Shaping a minibinder against a cobalt-precorrin-6B methyltransferase

The target is cobalt-precorrin-6B C(15)-methyltransferase (decarboxylating) from Clostridia, possibly a single domain of it.

Target sequence: MWIKDEEFIRGNIPMTKFEVRAVTLSYLDISTGDVLLDLGAGTGSISVQSALLGAKVIAVDREKEAVRLIEENARKFNVTIEIFEGEAVQAVGRFNFNKCFIGGSGGNIGAILEAVNNRLPPGGVVGANFIKPENAWKFHERLKILNYEVDSCMVSVVRMDERGIYKALTPVIIVRAKKGGLGWAYFTV

Starting binder sequence: MKKKFDKKTLEKAIAMVFVELRAQGMDKMTDEEIREVARKVFFEDFGDEEVAEAFGDNFLEALKKQ

The two are predicted to dock like this:
């Protein structure tokens, strides 16, 4: 089941839009058995949708309003989410995960990525979304220096509004990186 | 032992073993305990005991090369 934007309880917290959310989760390859750390989870839209895809989710936000919205949305959609009210870097060191989404980093994505790189296991995946190309490029280049396998796309969405007029949303750049495994090319038994 | 697992499947399995090892306290575990965690993680996904045993052995060998 995929949740449309208007089904979430939002308040004043920014939310990843449906089309971008779908591509983001596809890039992270979220599926049953994954453990996702959702940093800057906001309304919980990434977290709730990931839980519906079968992942165990840890949702992190430092804002009390966001934490409340994550709780409400988790209850509304009948999913279990572990919620941590606190700073992203602290959460990275506290939890065990194989996949991480970095949402809404402000100016500190470098520190968050360093923490994630130290904690993300071999074979793990990290992703982030950007509206400013220079920030996406810096993130991409840092991950290449750290020897991640990096993929990226830009999602440009034009939606019909209630008047029947097509309105463009701000394009979003999605960057996903895979951390190398233990040097295995493949495994045969 | 003729089953082949692609890179994506293998990478996810490796990452999930590390998630479990860290939950149990990896720095306090013997090699055999580590191998057993790897075996169990893989077995739960694939249900093939022979493949899971081989995965456990290969995981431990690869880990020691790091």
């Amino acid at each position: 089941m995929w949740i449309k934007d208007e089904e979430f309880i939002r308040g004043n917290i920014p939310m990843t839009k449906f089309e971008v959310r779908a591509v983001t989760l596809s890039y992270l390859d979220i599926s049953t058995g994954d453990v996702l750390l959702d940093l800057g989870a906001g309304t919980g839209s990434i977290s709730v949708q990931s839980a519906l895809l079968g992942a165990k989710v840890i949702a992190v936000d430092r804002e009390k309003e966001a934490v409340r919205l994550i709780e409400e949305n988790a209850r509304k959609f009948n999913v279990t989410i572990e919620i941590f009210e606190g700073e992203a870097v602290q959460a990275v060191g506290r939890f065990n995960f194989n996949k991480c989404f970095i949402g809404g980093s402000g100016g500190n994505i470098g520190a968050i990525l360093e923490a994630v790189n130290n904690r993300l296991p071999p074979g793990g995946v990290v992703g982030a979304n950007f509206i400013k190309p220079e920030n996406a490029w810096k993130f991409h280049e840092r991950l290449k220096i750290l020897n991640y396998e990096v993929d990226s796309c830009m999602v440009s969405v034009v939606r019909m509004d209630e008047r029947g007029i097509y309105k463009a949303l701000t394009p979003v750049i999605i960057v996903r990186a895979k951390k190398g495994g233990l040097g295995w090319a493949y495994f045969t038994v | 032992m003729k089953k082949k697992f692609d890179k994506k499947t293998l990478e996810k399995a490796i990452a999930m073993v590390f998630v479990e090892l860290r939950a149990q306290g990896m720095d306090k575990m013997t090699d055999e305990e580590i191998r057993e965690v790897a075996r169990k993680v893989f077995f739960e996904d694939f249900g093939d005991e022979e493949v899971a045993e081989a995965f456990g052995d290969n995981f431990l060998e690869a880990l020691k090369k790091q």

Every structure and outcome here is predicted, and none rests on a binding measurement.

The first variant makes two replacements in helix 1 of the binder, K8R and F18L. K8 forms a salt bridge with target D29, and F18 lies against target P121, P122 and L182. The variant scores far below the starting design, which stays as the template, meaning the best design so far and the basis of the next variant. No reliable bound arrangement emerges, so contacts cannot explain the drop.

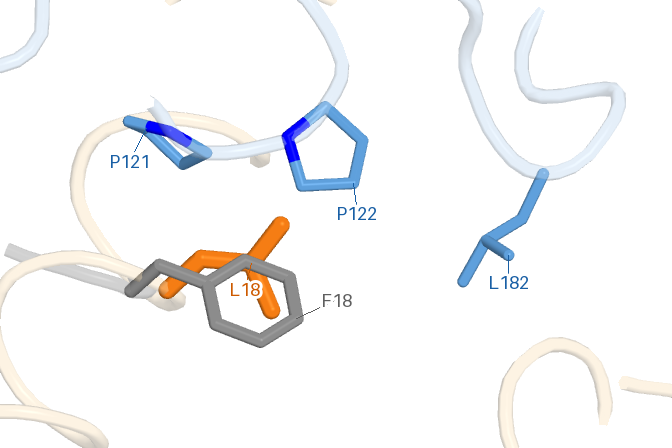
F18L beside target P121, P122 and L182, with the old side chain in gray, the new one in orange and target residues in blue. Only one of the repeated predictions is pictured each time, with dashes for its possible hydrogen bonds; only those that persist from model to model count as bonds in the text.

Next come E11D and A15S, also in helix 1. Both old residues touch target G123, and the backbone of A15 hydrogen bonds to that of target P122. This pair scores above the template and is carried forward. D11 makes a salt bridge with target K178, while S15 keeps the backbone bond and adds a hydrogen bond to target N98. Serine plausibly offers a polar group with little added bulk, though either replacement could account for the gain.

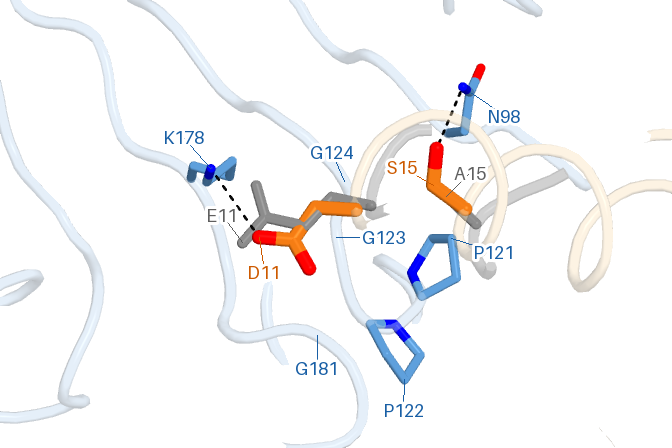
A15S and E11D with target N98, P122, G123 and K178.

On this template, K8R and F18L are combined with V51F in helix 3. K8 meets target D29, F18 covers target P121, P122 and L182, and V51 touches F187 and V189 in the target's C-terminal tail. The result scores below the template. R8 only grazes the target, L18 loses L182, and F51 loses F187. Leucine seems too short to span the patch that phenylalanine covers, but all three positions give something up.

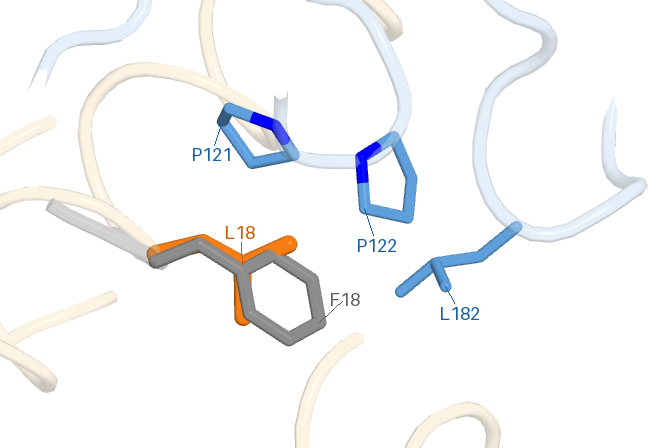
F18L next to target P121, P122 and L182.

Another variant pairs M16L in helix 1 with N58Q in helix 3. M16 rests on target G33, and N58 on target F187. It scores above the template and takes its place. L16 adds contact with target N98, and the longer Q58 reaches target W184 and hydrogen bonds to the backbone of T188. In the binder's N-terminal loop, K3 and F5 gain backbone hydrogen bonds to target V189 and F187. A better-held tail is a likely benefit, although the two replacements cannot be separated.

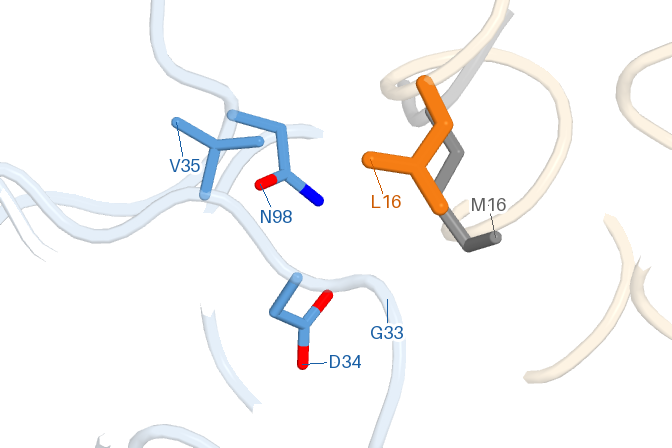
M16L among target G33, D34, V35 and N98.

K3Y, L10N and A23G follow. K3 pairs with the backbone of target V189, L10 in helix 1 sits among target W184, Y186 and F187, and A23 just brushes target N96. Together they score below the template. Y3 touches V189 without the backbone bond, N10 makes only faint contact with target W184 and A185, and G23 remains marginal. Binder F5 also loses its backbone bond. A small polar amide probably suits the aromatic cluster poorly, and glycine may destabilize the helix.

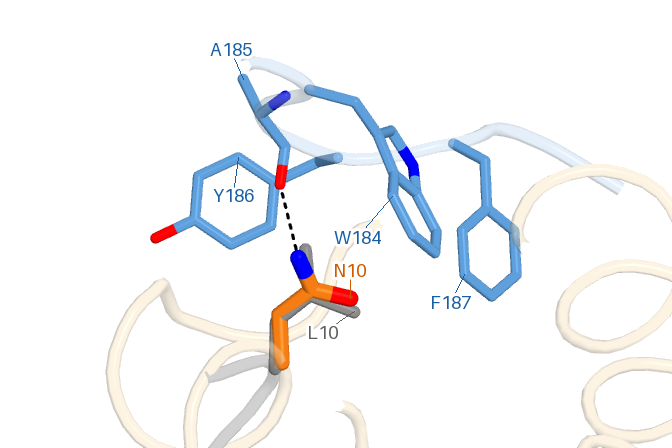
L10N with target W184, A185, Y186 and F187.

F18L is now joined by F59S in helix 3. Both phenylalanines touch target L182, and F18 also covers target P121 and P122. The variant scores far below the template. L18 keeps the prolines and S59 touches target W184, but neither reaches L182. Removing two large nonpolar groups likely leaves that leucine poorly covered and may loosen the binder's own core.

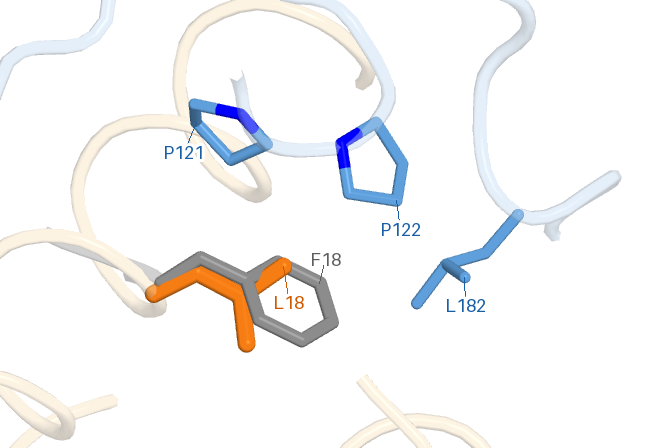
F18L near target P121, P122 and L182.

In S15V with F18Y, the residues replaced are the serine bonded to target N98 and P122 and the ring lying on target P121, P122 and L182. This combination scores far below the template. Its placement on the target is too uncertain to yield contacts. On chemistry alone, valine lacks a hydroxyl for N98 and branches close to the backbone, while tyrosine may push a hydroxyl into a nonpolar patch.

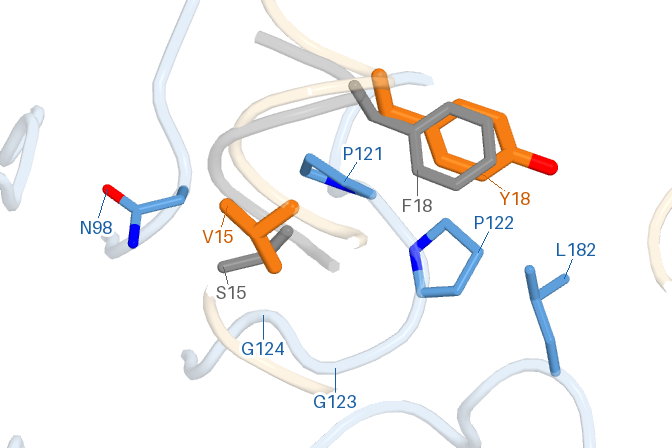
S15V and F18Y with target N98, P121, P122, G123 and L182.

The next variant carries F5R and S15T. F5 lies against target F187 and bonds to its backbone, while S15 bonds to target N98 and P122. It scores below the template. T15 keeps the N98 bond but loses the one to P122, perhaps because its extra methyl group crowds a close approach. R5 moves to target V189, and the backbone bonds from binder positions 3 and 5 to the tail disappear, which could matter just as much.

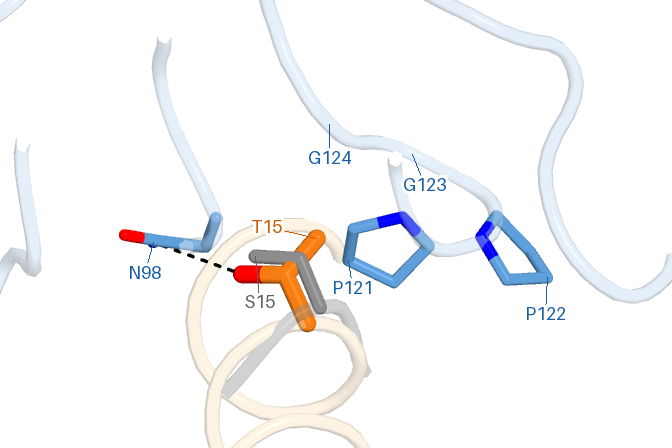
S15T beside target N98, P121, P122 and G123.

K7R is then tried with F18L. K7, in helix 1, forms a salt bridge with target E149 and lies near the like-charged target K178, while F18 spans the target's proline pair and L182. The two score below the template. R7 has the same charge partners as lysine, whereas L18 again misses L182, and binder S15 loses its backbone bond to target P122. Position 18 is therefore the likelier cause.

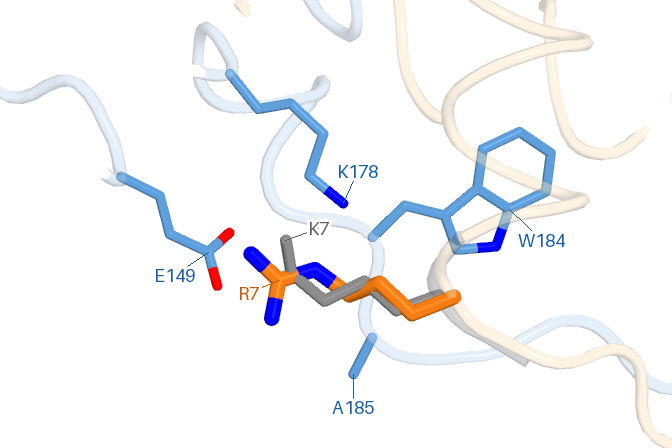
K7R with target E149, K178, W184 and A185.

V51A and Q58M both lie in helix 3. V51 touches target F187 and V189, and Q58 touches target W184 and F187 while bonding to the backbone of T188. The variant scores about level with the template and is not kept. A51 retains only V189, and M58 keeps both aromatic contacts without the hydrogen bond. That bond appears dispensable here, though a new backbone bond between binder K7 and target A185 may compensate.

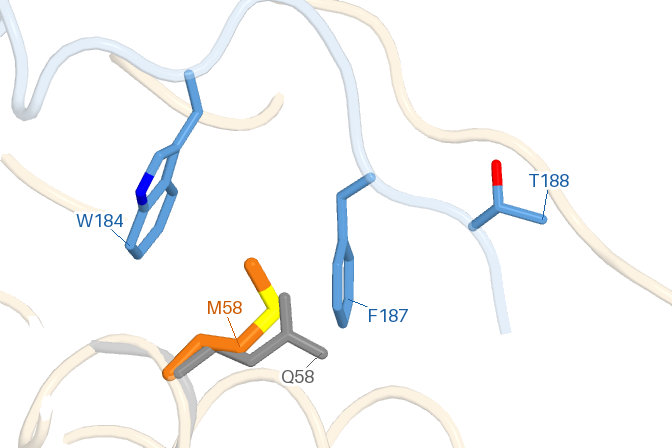
Q58M against target W184, F187 and T188.

F5Q comes with D11E, a return to the starting glutamate. F5 bonds to the backbone of target F187, and D11 touches target G123 and pairs with K178. The outcome is roughly a tie, and the template stands. Q5 makes a backbone bond to target V189 instead. E11 keeps the salt bridge and reaches target W184, but approaches the like-charged target E149. Each position seems to tolerate a substitute that makes similar interactions.

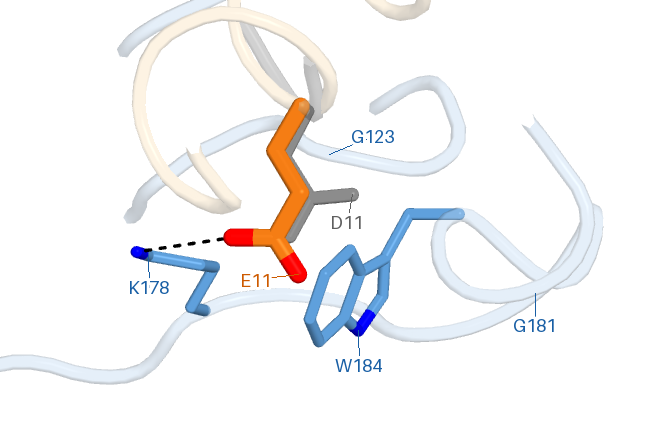
D11E near target G123, K178, G181 and W184.

K4L, D11M and D45N are made together. K4, in the N-terminal loop, touches target T188, D11 has its salt bridge with target K178, and D45 in helix 2 has no consistent partner on the target. The variant scores above the template, and all three replacements are carried forward. L4 adds target Y186, M11 gives up the salt bridge and lies against target G123 and G181, and N45 skims target T32 and G33. Added nonpolar contact plausibly outweighs the lost charge pair, but no single replacement can take the credit.

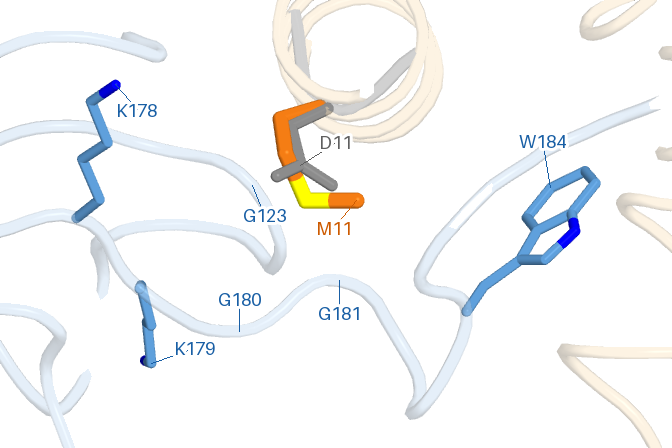
D11M among target G123, K178, G181 and W184.

K8Q and F55M replace the lysine paired with target D29 and a helix 3 ring resting on target W184 and F187. This variant scores below the new template. Q8 trades the salt bridge for a hydrogen bond to target K178, and M55 keeps only F187. Binder L10 also loses W184, and binder K3 and F5 lose their backbone bonds to the tail. The ring may help hold the tail in position, although the lost salt bridge could contribute too.

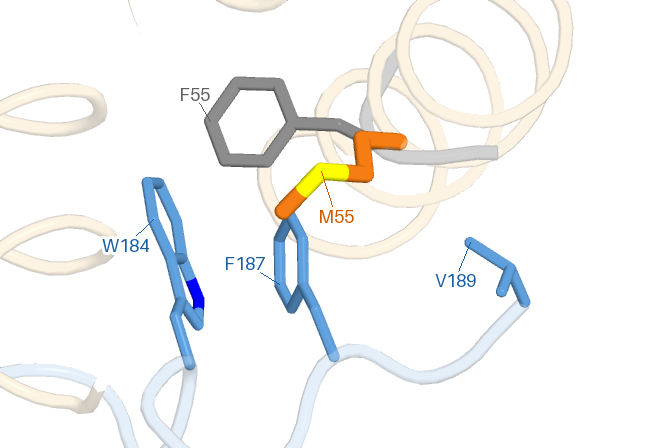
F55M with target W184, F187 and V189.

K12R is paired with F18V. K12, in helix 1, hydrogen bonds to target S31 and the backbone of T32 and forms a salt bridge with D34, while F18 covers target P121, P122 and L182. The pair scores below the template. R12 preserves those polar bonds but comes near target K99, and V18 falls short of L182. Charge repulsion and reduced nonpolar cover are both plausible causes.

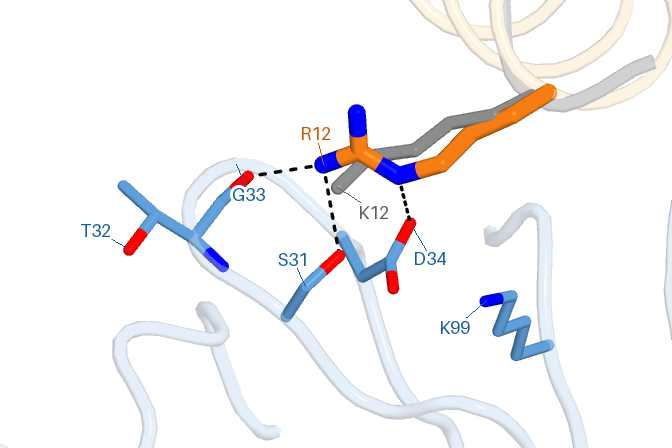
K12R beside target S31, T32, D34 and K99.

F18K and F42Q replace the ring on target P121, P122 and L182 and a helix 2 ring that touches target F187. The variant scores far below the template. No dependable complex is predicted, so any reason is conjecture: charged and polar side chains probably make poor partners for these nonpolar surfaces.

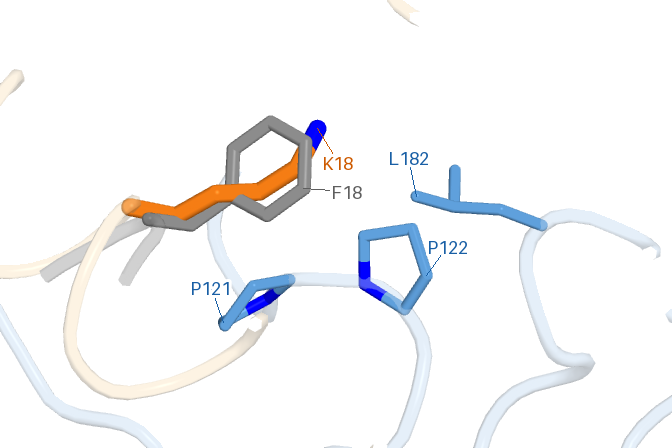
F18K alongside target P121, P122 and L182.

The best design overall is the template carrying K4L, E11M (by way of D11), A15S, M16L, D45N and N58Q. It scores far above the starting design, and its interface is predicted with confidence.

Final binder sequence: MKKLFDKKTLMKAISLVFVELRAQGMDKMTDEEIREVARKVFFENFGDEEVAEAFGDQFLEALKKQ

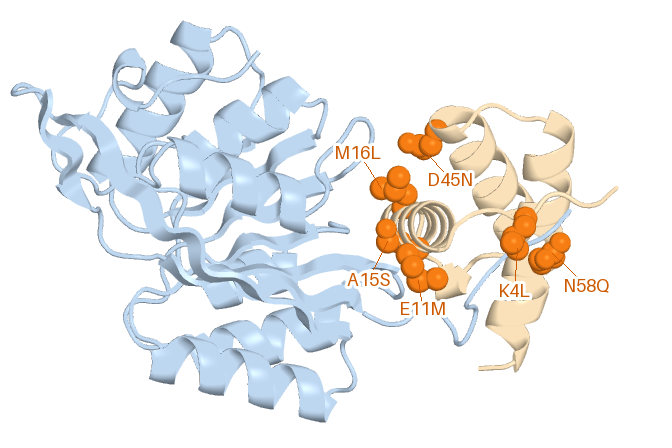
The whole final complex, with the target in pale blue, the binder in pale orange and side chains that differ from the start as orange spheres.

The predictions favor a binder that surrounds the target's tail, from L182 to V189, with nonpolar side chains. Binder L10, I14, F42, F55 and F59 supply much of that surface, while the backbone at positions 3 and 5 hydrogen bonds along the tail. They also favor phenylalanine at binder position 18, bridging target P121, P122 and L182. Every variant that replaces it scores lower, although none replaces it alone.

For polar contacts, the predictions favor a small serine at binder position 15, bonded to target N98 and P122, and lysines at 7, 8 and 12 facing target E149, D29 and D34. Leucines at binder positions 4 and 16 belong to improved variants. There appears to be more freedom at 11, which accepts an acid or methionine, and at 58, which accepts glutamine or methionine. The changes to avoid, each seen only alongside others, are smaller or more polar residues at binder positions 10, 18, 42, 55 and 59, branching at 15, and replacements that break the salt bridge at 8.